Biochemist: A tryptophan stands out on the strands of this site, in a pyridoxamine 5'-phosphate oxidase family protein from an unclassified Rhizobium.

The target is: MSATFASIDKEDCLKLLDEIAFGNIVVRNDGPSNILPAFFVREGSKIFGLMLVASGDMQGAMDPDRWRLVANEIKGDQWYLVVISGPSQQFPVTEAFKGERAHAWRLLQERNPCWKGKKLDDVFSVSKKEVAVCFSMWLDEISGYRIESQLFQRLPDP

The starting 65-residue minibinder is: LRNVSDLPFKTLEELLASVEREPEYFNPRDIRAVREYLDAGGDGPMSPEVKQAVVNLAASRLQRQ

The predicted pose of the binder on its target:
């Protein structure tokens, strides 16, 4: 018997979302989805984040109506998957979105201490193969799953 | 905030079968990785590649409900 999926409730989904800092933006297409690495943090009912987009994928990937955020994490011997969707927005590198990008970066630095005191552009290259794109996503829908395999031993809760 | 709790698949085999009914909407590399894992028995360790493929297929499948 291979891996199985069991739903988890909203409260556990939100707890997991607050514990996971890295995931993917999944972009719906007429063919296979694009899957982009992303760092994120929840503030209230909204996710702020930064996704890494290959230069060749920019046009296809930058329709926020097609985005979902997917996070997964192995905690102990349990594997979790959380999927989020809601109205989303990109924050382009322009003066008009400077405040939003600064806010997102501040939240990400709080969650990722190795970035404290550094500028976004110094951590992520904006020039060559990938572009870092700041974004937000409202938490309209959330679903979560525990993925169980016979390889993961069950441990008692503390 | 709505919790969408209906699960259209309960096992990895069900996920793959669902994906294979309309494979044009999924990355062939991910399909192949999961299929090969299951063909080998589906009870051994998952490589990082297979784990990522499972996540990708599950997320994409849910997106296309």
């Amino acid at each position: 018997m291979s891996a199985t999926f069991a739903s988890i409730d909203k409260e556990d989904c939100l707890k997991l979302l607050d514990e996971i800092a890295f995931g993917n933006i999944v972009v719906r297409n007429d063919g296979p989805s694009n899957i982009l690495p992303a760092f994120f943090v929840r503030e209230g009912s909204k996710i702020f984040g930064l996704m890494l987009v290959a230069s060749g994928d920019m046009q296809g990937a930058m329709d926020p109506d097609r985005w979902r955020l997917v996070a997964n994490e192995i905690k102990g011997d349990q594997w979790y998957l959380v999927v989020i969707s809601g109205p989303s927005q990109q924050f382009p590198v322009t003066e008009a979105f400077k405040g939003e990008r600064a806010h997102a970066w501040r939240l990400l630095q709080e969650r990722n201490p190795c970035w404290k005191g550094k500028k976004l552009d110094d951590v992520f290259s904006v020039s060559k193969k990938e572009v870092a794109v700041c974004f937000s996503m409202w938490l309209d829908e959330i679903s979560g799953y525990r993925i169980e395999s016979q390889l993961f031993q069950r441990l008692p809760d503390p | 905030l709505r919790n969408v709790s209906d699960l259209p698949f309960k096992t990895l085999e069900e996920l793959l079968a669902s994906v294979e009914r309309e494979p044009e909407y999924f990355n062939p590399r991910d399909i192949r990785a999961v299929r090969e894992y299951l063909d080998a028995g589906g009870d051994g360790p998952m490589s990082p590649e297979v784990k990522q493929a499972v996540v990708n297929l599950a997320a994409s499948r849910l997106q296309r409900q």

Structural biologist: The structures and binding effects here are a model's predictions, presumably reasonable, but none is a measurement.

Biochemist: Does N3V/L38M give better affinity than the start?

Structural biologist: The binder's Asn3 rests against target Lys10, and its Leu38 grazes target Ser2. Predicted affinity is about equal, so the start remains the incumbent, our best design so far. Val3 keeps that contact and Met38 settles against Ser2, to no evident benefit.

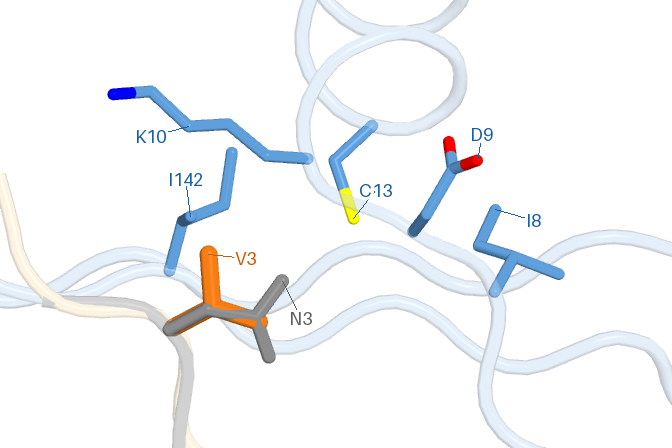
N3V near target Lys10 and Ile142, with the old side chain gray, the new one orange and target residues blue. The close-ups each come from a single predicted structure, whose polar contacts are dashed; some don't hold up in repeat predictions, and the text doesn't count them.

Biochemist: Up, down or flat after L12A/L62A?

Structural biologist: Binder Leu12 pairs its backbone with target Ala3, while Leu62 lies against target Tyr145 and hydrogen-bonds through its backbone to Arg68. Predicted binding is far down. The candidate cannot be placed reliably; either leucine might support the fold or the interface.

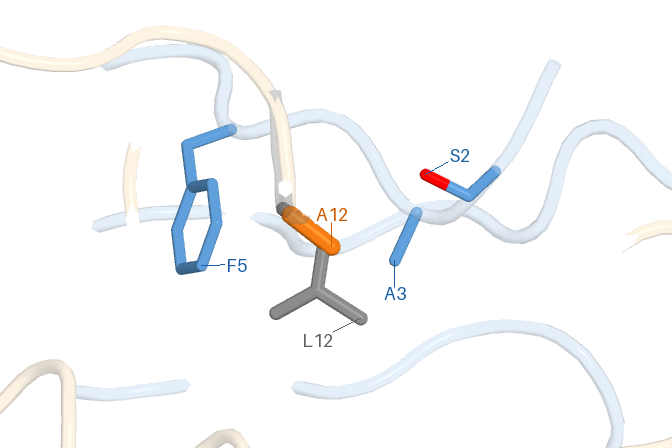
L12A beside target Ser2, Ala3 and Phe5.

Biochemist: How would you characterise F26I?

Structural biologist: Phe26, in a binder loop, only brushes target Pro32. Modelled binding is severely impaired. Ile26 makes no lasting contact, and binder Gln63 loses its hydrogen bonds, despite gains near the binder's N-terminus. Perhaps the ring supports the binder's shape.

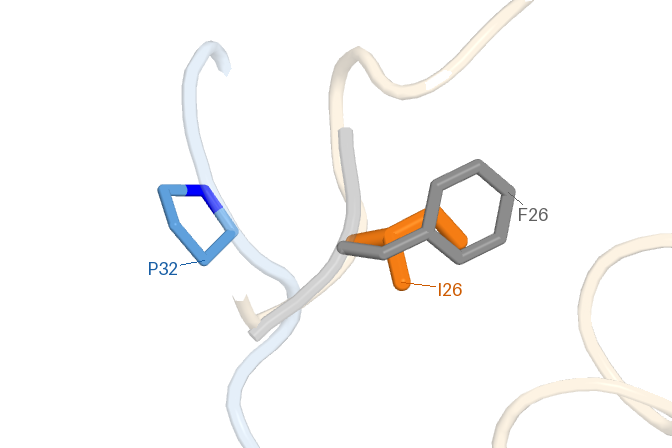
F26I near target Pro32.

Biochemist: Does L1K bind more or less avidly?

Structural biologist: Binder Leu1 nestles among target Lys10, Leu14 and Leu139 through Ile142. Less avidly, by prediction. Lys1 disengages, and binder Arg2 loses its backbone pairing with target Asp140 and Ile142. A positive charge may be unwelcome in this partly greasy patch beside Lys10.

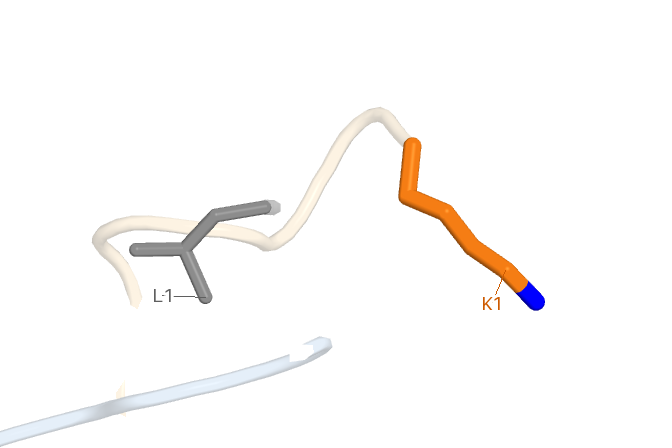
L1K, with the old binder laid onto the new pose and no target residue close enough to draw.

Biochemist: Is V4W/L15A at least as good as the incumbent?

Structural biologist: Val4, on the binder's strand, touches target Glu141 and pairs with the Ile142 backbone; binder Leu15 grazes target Phe5. No, it is predicted to fall short. Trp4 reaches target Asp9, Lys10, Cys13 and Ser143 but loses the pairing, and Ala15 holds no contact. Bulk may disturb the strand, though either substitution could be responsible.

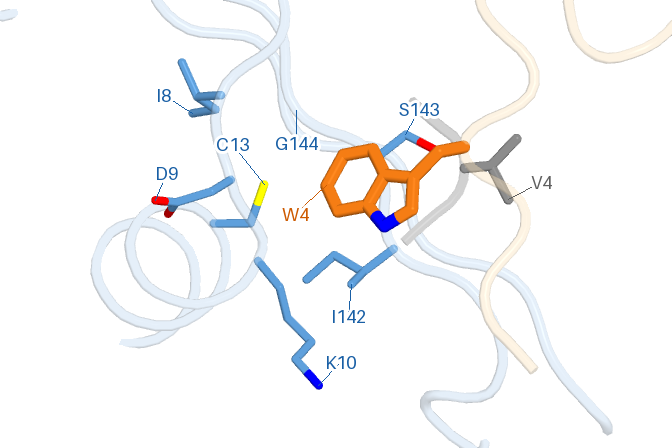
V4W among target Asp9, Lys10, Cys13 and Ser143.

Biochemist: Does F26V improve affinity?

Structural biologist: This again replaces the ring skimming target Pro32. No, predicted affinity is much poorer. Val26 still skims it, but binder Gln63 and Arg64 lose hydrogen bonds to the target backbone at Arg66 and Asn29. As with isoleucine, a smaller branched side chain may give inadequate structural support.

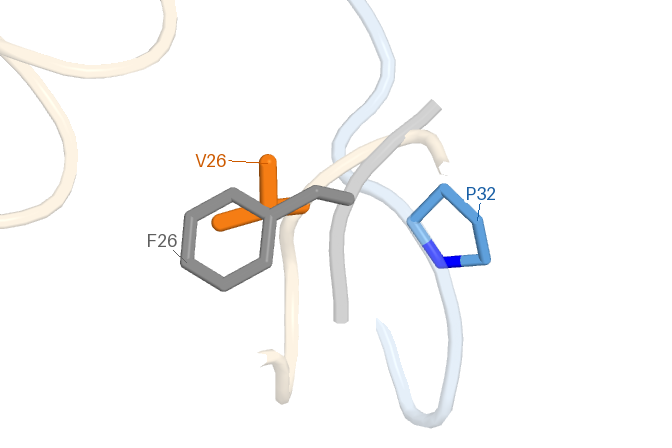
F26V near target Pro32.

Biochemist: Which way does binding go with L7P?

Structural biologist: Leu7, in a binder loop, lies against target Phe5 and Tyr145. Up, in the prediction, making this the incumbent. Pro7 keeps only Tyr145, so contacts don't explain the gain; proline may stiffen the loop in a useful shape.

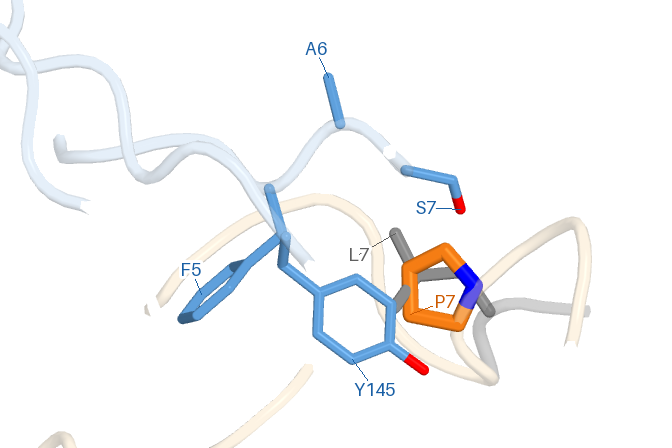
L7P beside target Phe5 and Tyr145.

Biochemist: What is the outcome of V55Y?

Structural biologist: Val55, on the binder's third helix, touches target Asn72 and that tryptophan, Trp79. Computed binding improves, and the substitution is kept. Tyr55 lies against target Asn24, Val70, Ala71, Asn72 and Leu81, hydrogen-bonding to Asn24 and the Val70 backbone. Its ring probably covers more of the sheet while its hydroxyl finds polar partners.

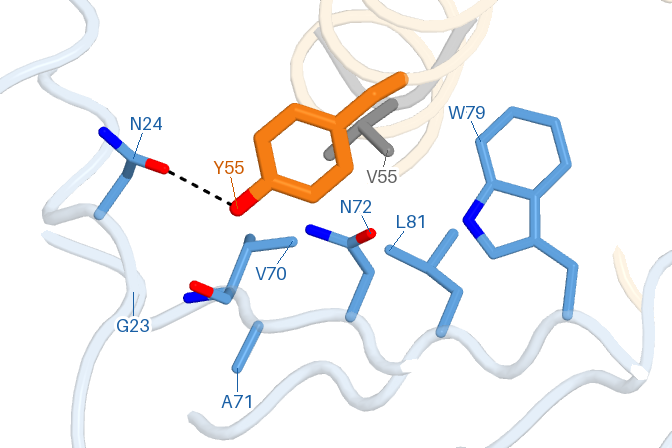
V55Y among target Asn24, Val70, Asn72, Trp79 and Leu81.

Biochemist: Is A59D a more or less avid binder?

Structural biologist: Binder Ala59, a helical turn along, sits against target Val70. It is expected to be far less avid. No dependable arrangement emerges, plausibly because a larger, charged group cannot fit this hydrophobic spot.

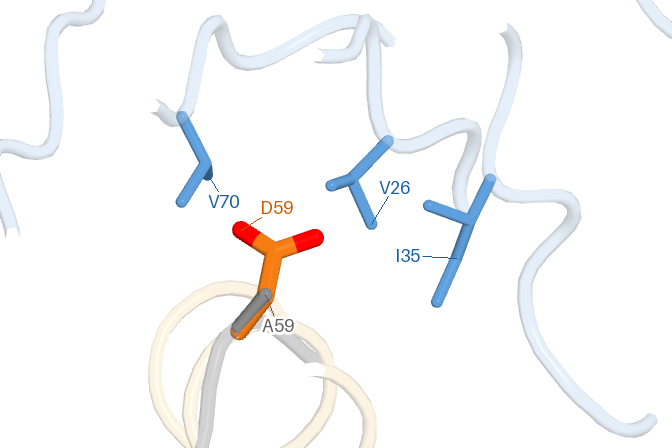
A59D laid onto the earlier design's pose, near target Val26, Ile35 and Val70.

Biochemist: Does K51M/Q63V clear the incumbent's bar?

Structural biologist: Binder Lys51 leans on target Trp79. Binder Gln63 lies against target Val26, Arg28 and Arg68, hydrogen-bonding to Ser33 and nearby backbone. Yes, the candidate is predicted to surpass it, and both substitutions carry forward. Met51 adds target Ile74, Val63 keeps the packing without the hydrogen bonds, and binder Leu62 gains target Val83. Hydrophobic fit may outweigh the lost polar bonds, but neither substitution can take sole credit.

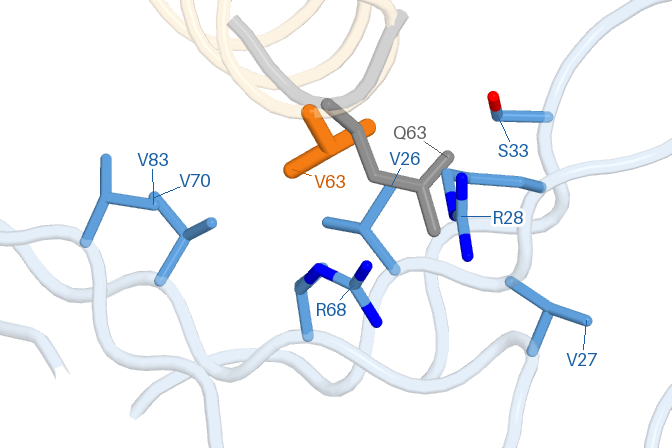
Q63V near target Val26, Arg28, Ser33 and Arg68.

Biochemist: Does R2K give better affinity?

Structural biologist: Binder Arg2 pairs its backbone with target Asp140 and Ile142. No, modelled affinity is about equal, and the incumbent stays. Lys2 keeps the pairing and touches target Glu141, suggesting that either basic side chain serves.

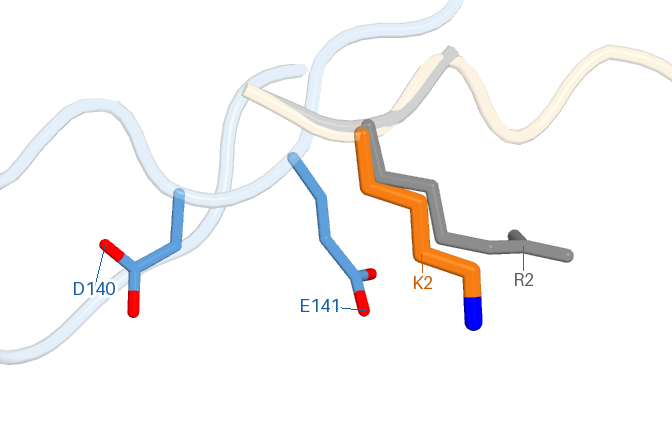
R2K beside target Asp140 and Glu141.

Biochemist: Up, down or flat with V4I/E24M?

Structural biologist: Binder Val4 pairs with target Ile142, and binder Glu24 brushes target Gly31 and Pro32. The prediction is flat, so neither is adopted. Ile4 keeps the pairing and adds target Glu141, while Met24 stays peripheral. Isoleucine presumably suits the strand as valine does.

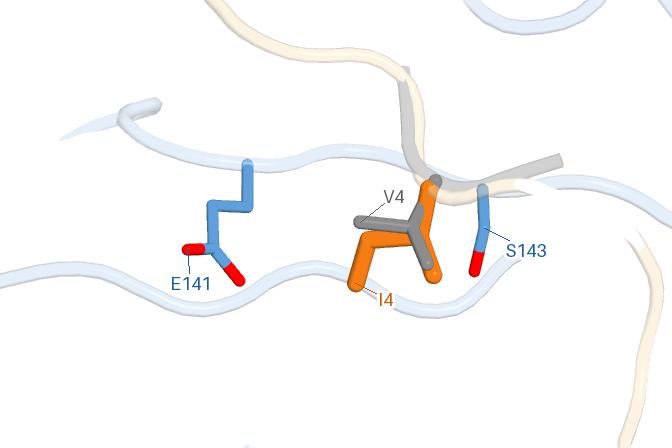
V4I beside target Glu141 and Ser143.

Biochemist: How does Y55R fare?

Structural biologist: Binder Tyr55 bonds to target Asn24 and Val70 and also covers Asn72 and Leu81. Predicted binding is greatly impaired. Arg55 instead hydrogen-bonds to Asn72 and lies on target Trp79, which binder Met51 leaves. A flexible, charged chain apparently cannot replace the ring's fit.

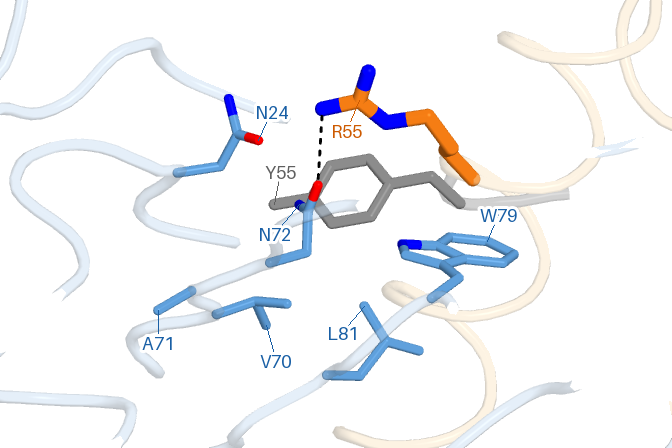
Y55R among target Asn24, Val70, Asn72 and Trp79.

Biochemist: Would L1V/Y55V bind more or less avidly?

Structural biologist: Binder Leu1 occupies the patch around target Leu14, and Tyr55 the sheet around target Val70. Less avidly, as modelled. Val1 retains target Lys10, Leu139 and Ile142 but no longer reaches Leu14; Val55 returns to Asn72 and Trp79. Undoing the earlier tyrosine gain probably contributes, while Val1's share is unknown.

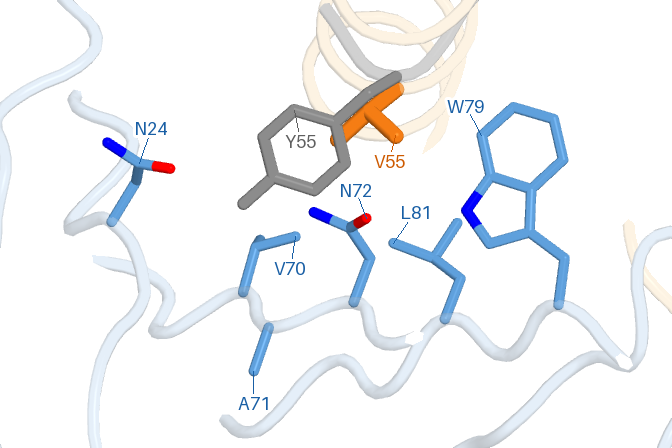
Y55V among target Asn24, Val70, Asn72 and Trp79.

Biochemist: Does D6E measure up to the incumbent?

Structural biologist: Asp6, in a binder loop, grazes target Ser7 and Tyr145. Yes, it is predicted to match it, without replacing it. Glu6 has no persistent contact, so those light touches seem dispensable.

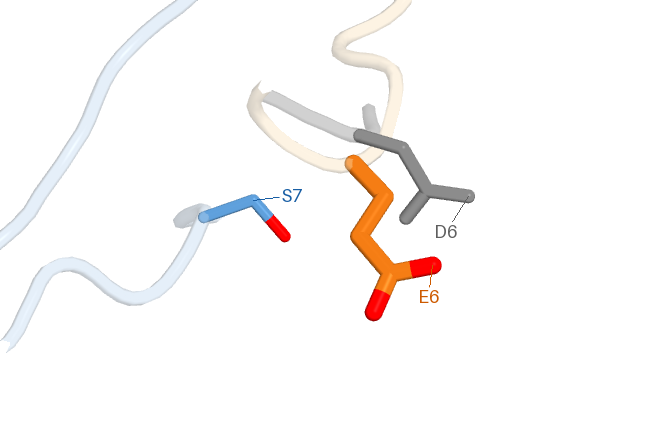
D6E near target Ser7.

Biochemist: Is affinity better with L1Q?

Structural biologist: Binder Leu1 still sits among target Lys10, Leu14 and Leu139 through Ile142. No, computed affinity is about equal, and leucine stays. Gln1 loses those contacts, so that packing seems optional here. Lysine's earlier cost may reflect its charge or the lost strand pairing, though that was a different incumbent.

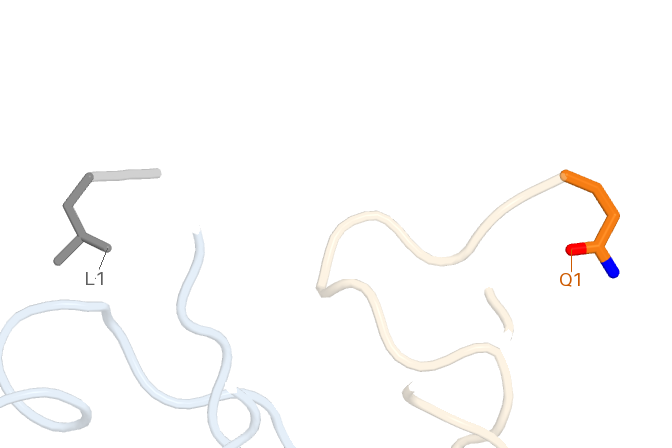
L1Q, with the old binder laid onto the new pose and no target residue close enough to draw.

Biochemist: Which way does N3S/V54I move binding?

Structural biologist: Binder Asn3 now hydrogen-bonds to the backbones of target Lys10 and Ile142, and binder Val54 touches target Trp79. Predicted binding is flat, leaving the incumbent in place. Ser3 merely brushes Ile142, while Ile54 keeps Trp79. The neighbouring backbone pairing may suffice to hold the strand.

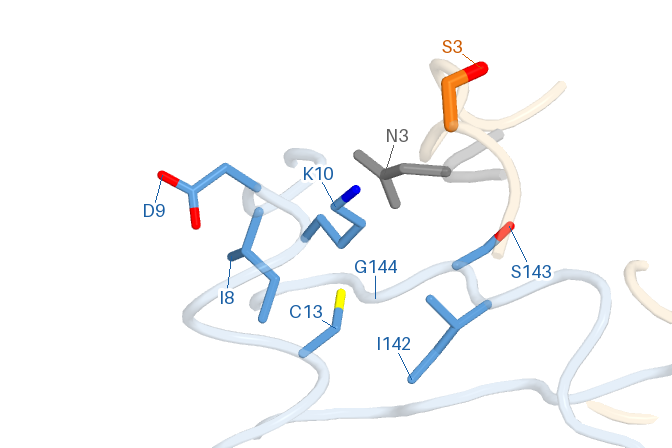
N3S near target Lys10 and Ile142.

Biochemist: How would you characterise F9L/E13Y?

Structural biologist: Binder Phe9 rests on target Phe5, and binder Glu13 hydrogen-bonds to target Ser2. Modelled binding is impaired. Leu9 still touches Phe5, and Tyr13 meets Ser2 without the bond. Losing either the aromatic pairing or that hydrogen bond could explain it.

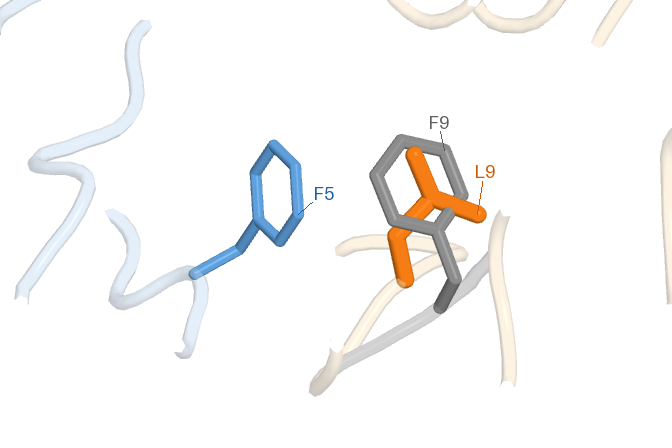
F9L beside target Phe5.

Biochemist: Which design comes out best overall?

Structural biologist: The one carrying L7P/K51M/V55Y/Q63V, predicted to bind far better than the start, with a confidently modelled interface.

Its sequence is: LRNVSDPPFKTLEELLASVEREPEYFNPRDIRAVREYLDAGGDGPMSPEVMQAVYNLAASRLVRQ

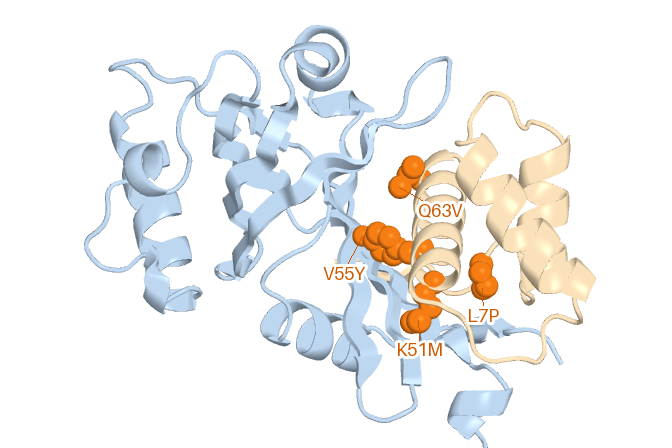
The whole final complex, with the target pale blue, the binder pale orange and side chains that differ from the start as orange spheres.

Biochemist: So what does this target want from a binder?

Structural biologist: The predictions favor a short strand, binder positions 2 to 4, pairing with target Asp140 and Ile142, with valine or isoleucine at 4. They favor proline at 7 against target Tyr145, and keeping Phe9 and Glu13 together by the target's N-terminus. On the third helix, they favor tyrosine at 55 reaching target Asn24 and Val70, and a small alanine at 59. Hydrophobic residues flank these: Met51 and Val54 on target Trp79, Leu62 on Val83 and Tyr145, and Val63 on Val26.

They disfavor lysine at 1, arginine at 55, aspartate at 59 and trimming Leu12 and Leu62 together, as well as Trp4 combined with Ala15. They also favor retaining Phe26, although it scarcely meets the target.